Scientist: The target is a tail assembly chaperone, or possibly one domain of it: MGLRKTFKTDRNAEIDGVEVEVSVNDHNGKPIKIRIARMSASNKRYTKELNRVTKPHQSAIQNDAMDNDLARKMLQEVFVDTILLDWENLPKSELTGDDKDTELLEFSRDNALALFAELPDLYDDWEARANKAAAFREKEKEAAAKN

The starting minibinder is: SDRLMAIVRRFFTDEQFDEIYEARTRSGREADSLDDLNYKFDALPPEAQEALIEELAALADELDEEGVDPETVEQLRVAITVMRLKSAVRKQAQ

Co-folded model of the target and the binder:
């Protein structure tokens, strides 16, 4: 196997996203999955949106004067708008904390931001997954092996 | 670049540095090293985060003035912006 096939990430997976199992739905025992694009300096959707959102705040960012809550909001909004593409089997109870809320939470911008507000460590976990190049190489290796 | 890796080497263990360095070597893309650097940035203590940001910003300015690789400068500045935002988030949480 050549260097290119071993080490090149799958550009379609980086932009169109990969499915990642992040937890289990306690109500049905099946995986909660998300679809994420790669959070990378090479991802033009991501970098373009980050630049657009941060441009009005560049002075504050560069001078270490950035409001903490605004910084968190910008990072999470850019992630939700460009990296988080979908989810499946995510129960409403994860947002509400009510075990009776067994119905699935609709994938939407507002629901994603609400989840990150309710569960701040969740954002950190999903962001970390989007940063890893190896997660996006698995599709390339899988496709090459089937040929 | 070699200048980027010289900076990064001073802030991380040999194992962490090797991972950042190998990310670029495996792909041929500078962005892959920046992505792994950004991932590892979170674990640095606050003072190291500030020092690293300062050194990377100076490098970006130098590369920009030299005009040698505009895409690399853009990618580096994006990474620095993310690091500055993460640093701002962390300071309030302390």
């Amino acid at each position: 196997m050549g260097l290119r096939k071993t080490f090149k990430t799958d550009r379609n997976a980086e932009i169109d996203g990969v499915e990642v199992e992040v937890s289990v739905n306690d109500h049905n025992g099946k995986p909660i999955k998300i679809r994420i694009a790669r959070m990378s300096a090479s991802n033009k959707r991501y970098t373009k949106e980050l630049n657009r959102v941060t441009k009005p705040h560049q002075s504050a960012i560069q001078n270490d004067a950035m409001d903490n809550d605004l910084a968190r909001k910008m990072l999470q909004e850019v992630f939700v708008d460009t990296i988080l593409l979908d989810w499946e089997n995510l129960p409403k109870s994860e947002l509400t904390g009510d075990d009776k809320d067994t119905e699935l939470l609709e994938f939407s911008r507002d629901n994603a931001l609400a989840l990150f507000a309710e569960l701040p460590d969740l954002y950190d976990d999903w962001e970390a997954r989007a940063n890893k190049a190896a997660a996006f190489r698995e599709k390339e290796k899988e496709a090459a092996a089937k040929n | 670049s070699d200048r980027l890796m010289a900076i990064v080497r001073r802030f991380f263990t040999d194992e962490q540095f090797d991972e950042i360095y190998e990310a670029r070597t495996r792909s041929g893309r500078e962005a892959d090293s920046l992505d792994d650097l950004n991932y590892k940035f979170d674990a640095l203590p606050p003072e190291a985060q500030e020092a690293l940001i300062e050194e990377l910003a100076a490098l970006a300015d130098e590369l920009d003035e030299e005009g040698v690789d505009p895409e690399t400068v853009e990618q580096l500045r994006v990474a620095i912006t993310v690091m500055r935002l993460k640093s701002a988030v962390r300071k309030q949480a302390q």

How does it sit?

Colleague: Binder helix 5 lies along target Thr47, Thr54, Ile61, Met66, Ala71 and Leu75, while helix 3 meets the target's Arg38 to Ser42 loop and the region around Asn131. The structures, and every gain, loss or tie, are computed estimates rather than measurements.

Scientist: What about R29K/Y39E/A93S? Binder Arg29 bonds with target Thr9 and Glu14, Tyr39 rests against target Ala128, Asn131 and Lys132, and Ala93 has no steady partner.

Colleague: The candidate scores level with the parent sequence, which stays. Lys29 loses both bonds, Glu39 forms a salt bridge with target Lys132, and Ser93 remains free. Losses and gains may cancel.

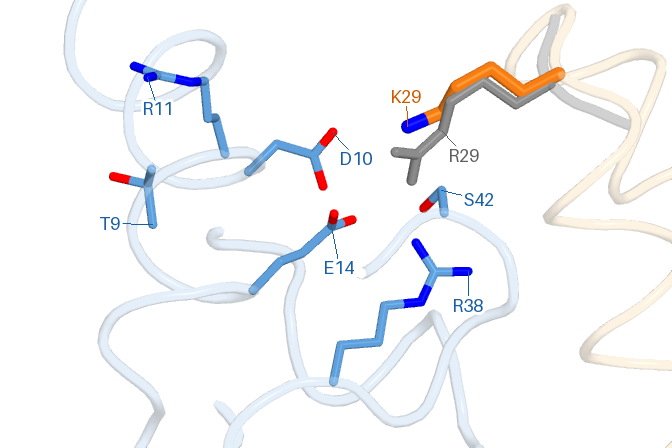
R29K near target Thr9, Glu14 and Arg38, with the old side chain gray, the new one orange and target residues blue. Each close-up shows one of several predicted models, with close polar atoms joined by dashes; only those that persist from model to model count as bonds in the text.

Scientist: And V82F/Q92G/A93E? In helix 5, Val82 only grazes target Tyr46, Leu50 and Leu75, Gln92 touches target Asn68, and Ala93 is free.

Colleague: This is predicted to strengthen binding and becomes the parent sequence. Phe82 reaches target Met39, Leu75 and Glu127, Gly92 mostly lets go of Asn68, and Glu93 sits near the like-charged target Asp124. The ring plausibly fills hydrophobic space that valine leaves empty, though no mutation is isolated.

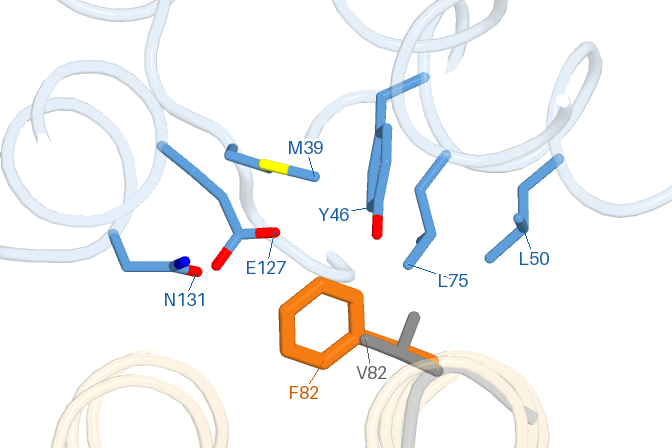
V82F among target Met39, Tyr46, Leu50, Leu75 and Glu127.

Scientist: How does R26A/Q75E/R84L fare? Arg26 lies against target Phe7, near Arg137 and Lys141. Gln75 touches target Ala41, and Arg84 target Ile61 and Gln62.

Colleague: It ranks lower and is dropped. Ala26 and Glu75 keep Phe7 and Ala41, but Leu84 no longer reaches Gln62, and binder Glu74 loses its hydrogen bond to target Asn51. The arginines' reach may matter more than relieving charge repulsion.

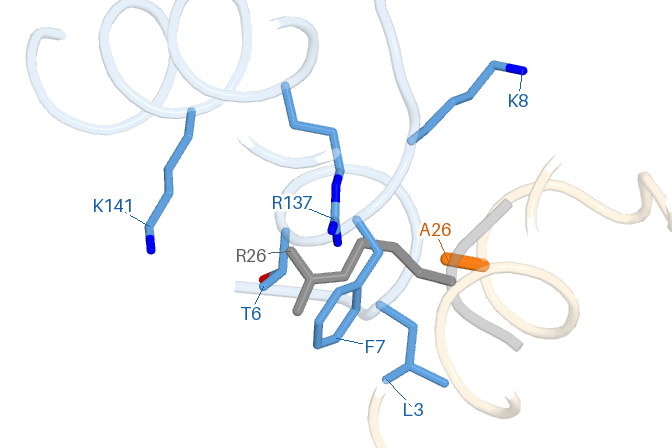
R26A beside target Phe7, Arg137 and Lys141.

Scientist: Take A31L/Y39D/A88S. Ala31 sits against target Ser42, Tyr39 against target Ala128, Asn131 and Lys132, and Ala88 against target Met66.

Colleague: The modelled interface deteriorates, so the parent sequence stands. Leu31 loses Ser42, Asp39 only skims tyrosine's partners, and Ser88 keeps Met66. Binder Asp35 also loses its bond to the target Ala41 backbone, so perhaps leucine crowds helix 3 away from that loop.

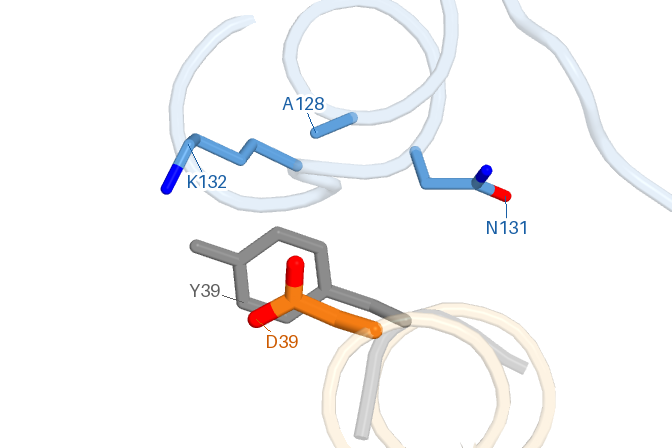
Y39D facing target Ala128, Asn131 and Lys132.

Scientist: What happens with L85F/V89L? Leu85 nestles among target Ile61, Ala71 and Leu75, and Val89 meets target Ala71 and Arg72.

Colleague: It scores far below the parent sequence and is discarded. Phe85 adds target Thr54, Met66 and Met74, and Leu89 trades Ala71 for Asn68, but binder Tyr39 loses target Ala128 and Asn131. Extra bulk here may lever helix 3 away, so more local contact need not help the whole interface.

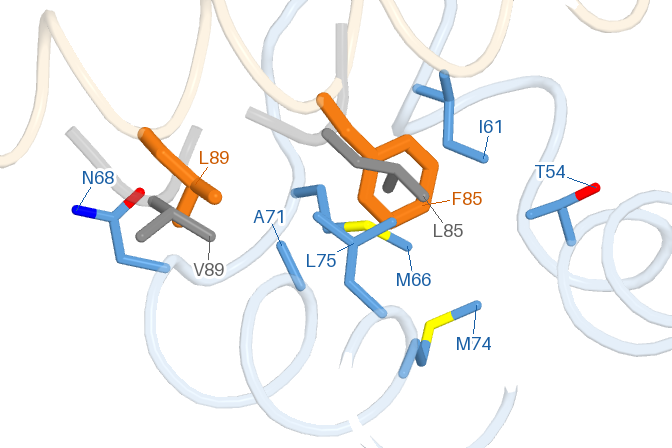
L85F/V89L against target Ile61, Met66, Asn68, Ala71 and Leu75.

Scientist: And E74A/E93Q? Glu74 hydrogen-bonds to target Asn51, and Glu93 is close to target Asp124.

Colleague: The ranking is essentially unchanged, and neither is kept. Ala74 has no partner, while Gln93 brushes target Arg72 and Asp124. Neither the bond nor the repulsion seems decisive, unless their effects offset.

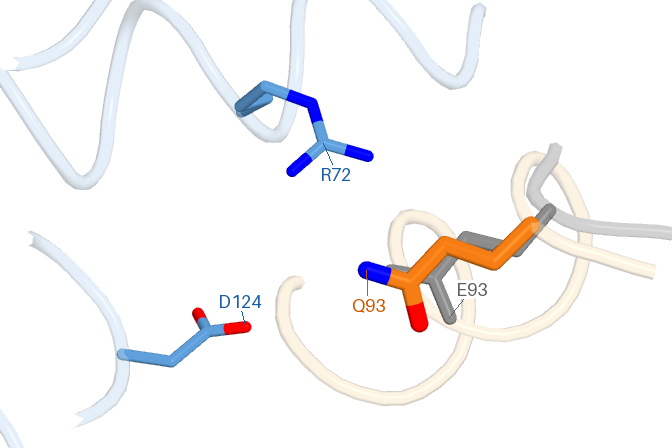
E93Q near target Arg72 and Asp124.

Scientist: Consider D35N/K86R. Asp35 forms a salt bridge with target Arg38 and hydrogen bonds with Ser40 and the Ala41 backbone. Lys86 touches target Leu75 and pairs with Glu127.

Colleague: Predicted binding holds steady, so the parent sequence remains. Asn35 hydrogen-bonds to target Arg38, Asn131 and the Met39 backbone, and Arg86 bridges both target Asp124 and Glu127. One polar network apparently substitutes for another.

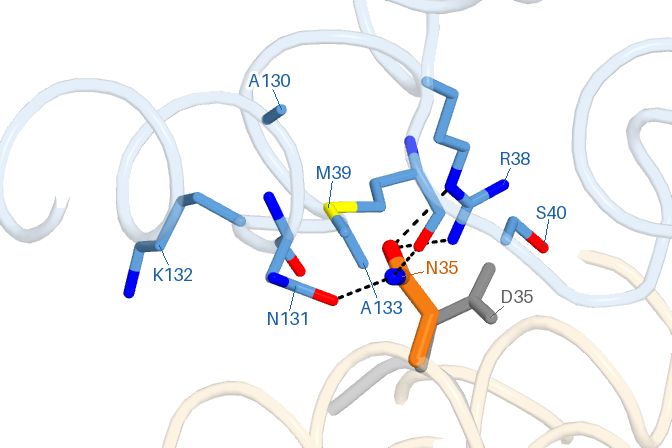
D35N among target Arg38, Met39, Ser40 and Asn131.

Scientist: What of R26S/S27F/K91N? Arg26 leans on target Phe7, Ser27 grazes target Phe7 and Thr9, and Lys91 pairs with target Asp64.

Colleague: These mutations are predicted to weaken binding and are left behind. Phe27 meets target Arg137, but Ser26 loses Phe7 and Asn91 loses the salt bridge. Either loss could be responsible.

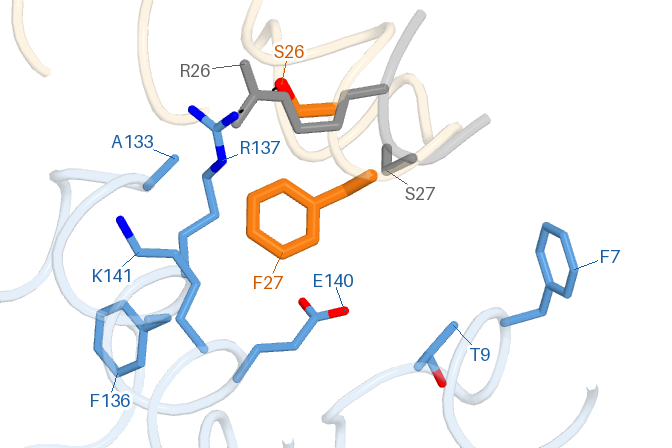
R26S/S27F near target Phe7, Thr9 and Arg137.

Scientist: How about R29Y/Q75Y/G92T? Arg29 pairs with target Glu14, Gln75 touches target Ala41, and Gly92 hardly reaches target Asn68.

Colleague: The candidate ranks lower and goes no further. Tyr29 rests on target Arg11, Tyr75 adds target Ser42, and Thr92 hydrogen-bonds to Asn68. The Glu14 bridge goes, but it also goes with Lys29 in a tied candidate, so the contacts offer no clear explanation.

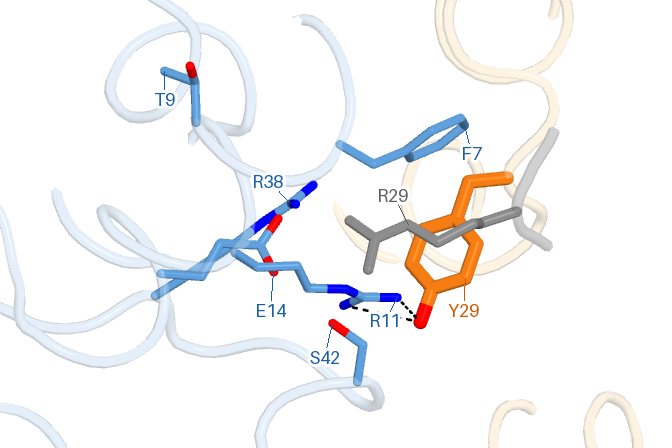
R29Y beside target Arg11, Glu14 and Arg38.

Scientist: And F82K/G92N? Phe82 sits against target Met39, Leu75 and Glu127, with Gly92 just brushing target Asn68.

Colleague: The modelled interface deteriorates sharply, and the parent sequence stays. The binder adopts a different pose, with Lys82 lacking a steady partner and Asn92 bonding to the target Asn51 backbone. Burying a charge in a largely hydrophobic site is costly, which probably explains the move, though Asn92 may contribute.

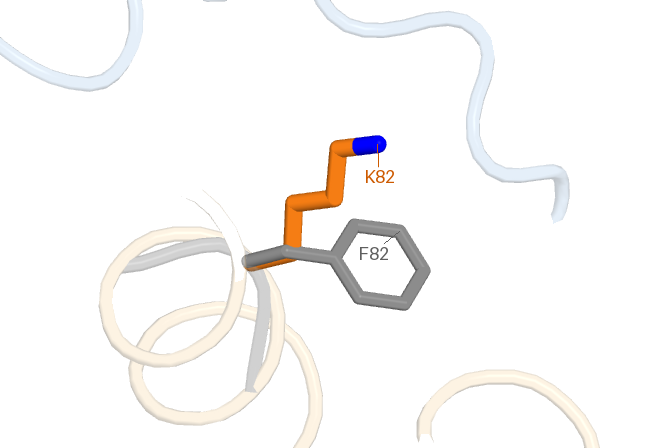
F82K, with the old binder laid onto the new pose and no target residue close enough to draw.

Scientist: What does N38M/E65A do? Binder Asn38, in helix 3, only grazes target Asn131, and Glu65, in helix 4, has no steady target contact.

Colleague: It scores above the parent sequence and replaces it. Met38 still only grazes Asn131 and Ala65 stays free, although binder Leu34 now touches target Ala41. The contacts explain little. Both new residues favor helices, so they might steady the binder's fold.

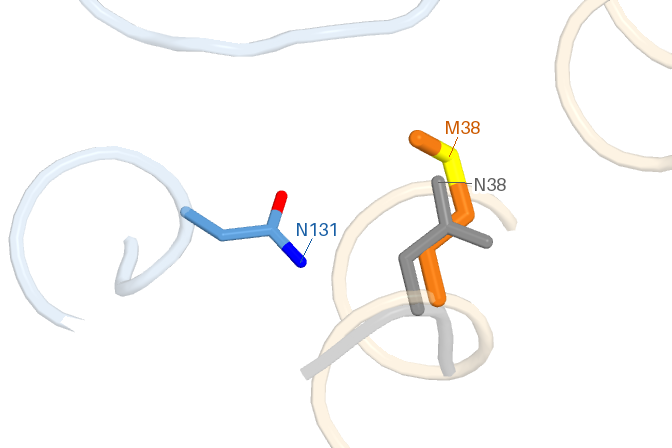
N38M near target Asn131.

Scientist: Then D36R/Y39A/A79V? Asp36 and Ala79 have no steady partners, while Tyr39 covers target Ala128, Asn131 and Lys132.

Colleague: It ranks alongside the parent sequence and is not adopted. Arg36 approaches the like-charged target Arg137, Ala39 skims Asn131, and Val79 brushes target Ala41. The tyrosine ring appears less important than its contacts suggest.

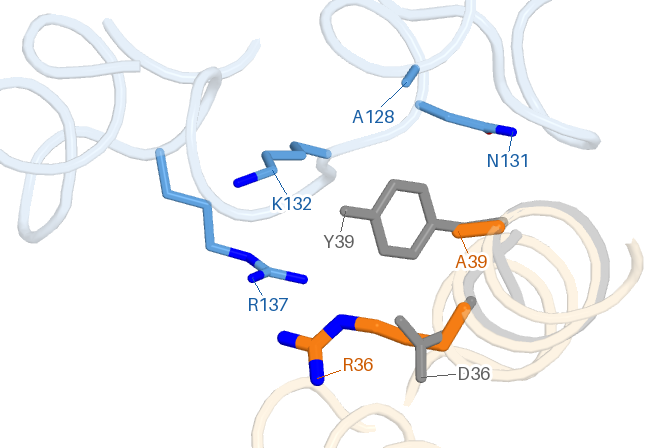
Y39A and D36R near target Ala128, Asn131, Lys132 and Arg137.

Scientist: What about A31L/M38L/A88Y? Ala31 touches target Ser42, Met38 grazes target Asn131, and Ala88 meets target Met66.

Colleague: This is predicted to weaken binding greatly and is rejected. Leu31 again loses Ser42, and Leu38 still grazes Asn131. Tyr88 hydrogen-bonds to the backbone of target Ile61 and Asp64, but binder Leu34 and Thr81 lose target Ala41 and Leu50. Large side chains replacing close-fitting alanines probably disturb the seating.

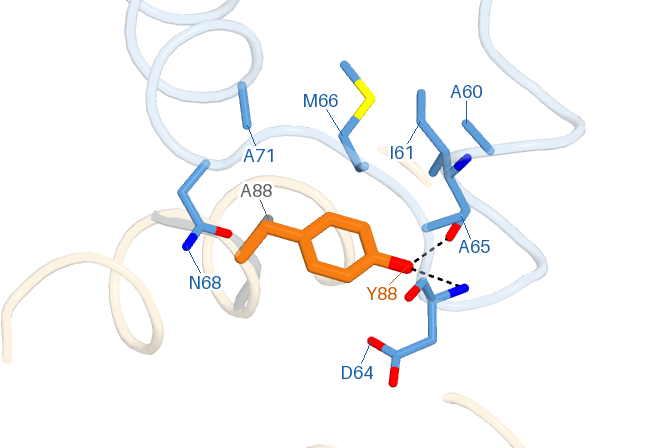
A88Y among target Ile61, Asp64 and Met66.

Scientist: And V78L/K91R? Val78 rests on target Thr47, and Lys91 pairs with target Asp64.

Colleague: The score hardly moves, so nothing carries forward. Arg91 keeps the salt bridge and Leu78 adds target Ala41 and Leu50, while binder Leu34 and Thr81 lose those same partners. Contact seems merely redistributed.

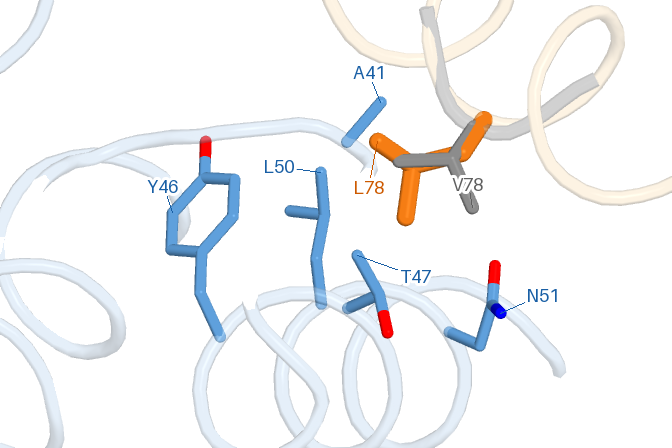
V78L against target Ala41, Thr47 and Leu50.

Scientist: How does Y39A/K91R compare? Tyr39 lies on target Ala128, Asn131 and Lys132, and Lys91 bridges to target Asp64.

Colleague: It ties with the parent sequence, which is retained. Ala39 touches only Asn131, while Arg91 keeps Asp64 and adds a bond to the target Met66 backbone. Again the ring seems dispensable, and either positive residue appears to serve at 91.

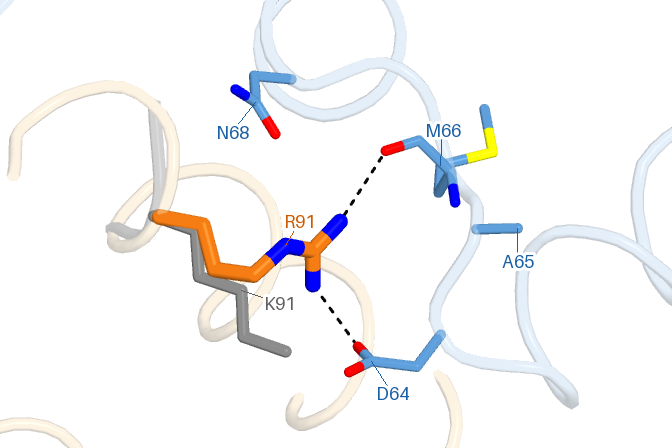
K91R near target Asp64 and Met66.

Scientist: Which design comes out best overall?

Colleague: The one carrying V82F/Q92G/A93E and N38M/E65A. It ranks higher than the start, with a confidently predicted interface: SDRLMAIVRRFFTDEQFDEIYEARTRSGREADSLDDLMYKFDALPPEAQEALIEELAALADELDAEGVDPETVEQLRVAITFMRLKSAVRKGEQ

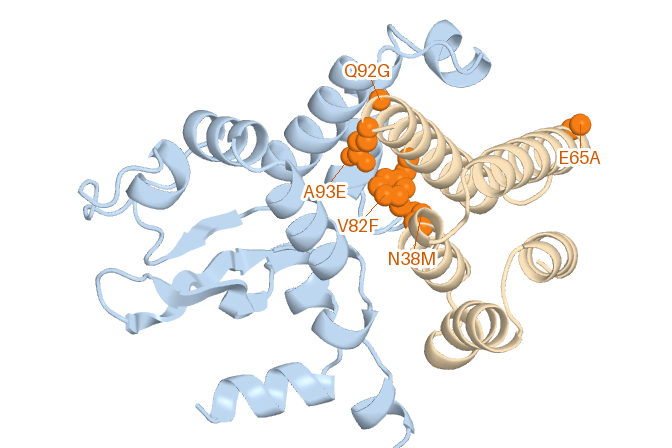
The whole final complex, with the target pale blue, the binder pale orange and side chains that differ from the start as orange spheres.

Scientist: So what does this target want from a binder?

Colleague: The predictions favor a fitted hydrophobic face on helix 5: Phe82 against target Met39 and Leu75, Leu85 and Val89 around target Ala71, and a small Ala88 at target Met66. Around it they favor positive residues at binder 86 and 91, facing target Glu127 and Asp64, and a hydrogen-bonding Asp or Asn at 35 for the target's Arg38 loop.

Most mutations come in groups, so individual credit is tentative. Still, the predictions favor keeping binder Arg26, Ala31, Arg84 and Gly92, and the Met38/Ala65 pair, while positions 39, 74, 78 and 93 look more forgiving. They disfavor a charge at binder 82 and extra bulk at 31, 85, 88 and 89, even when it brings new contacts.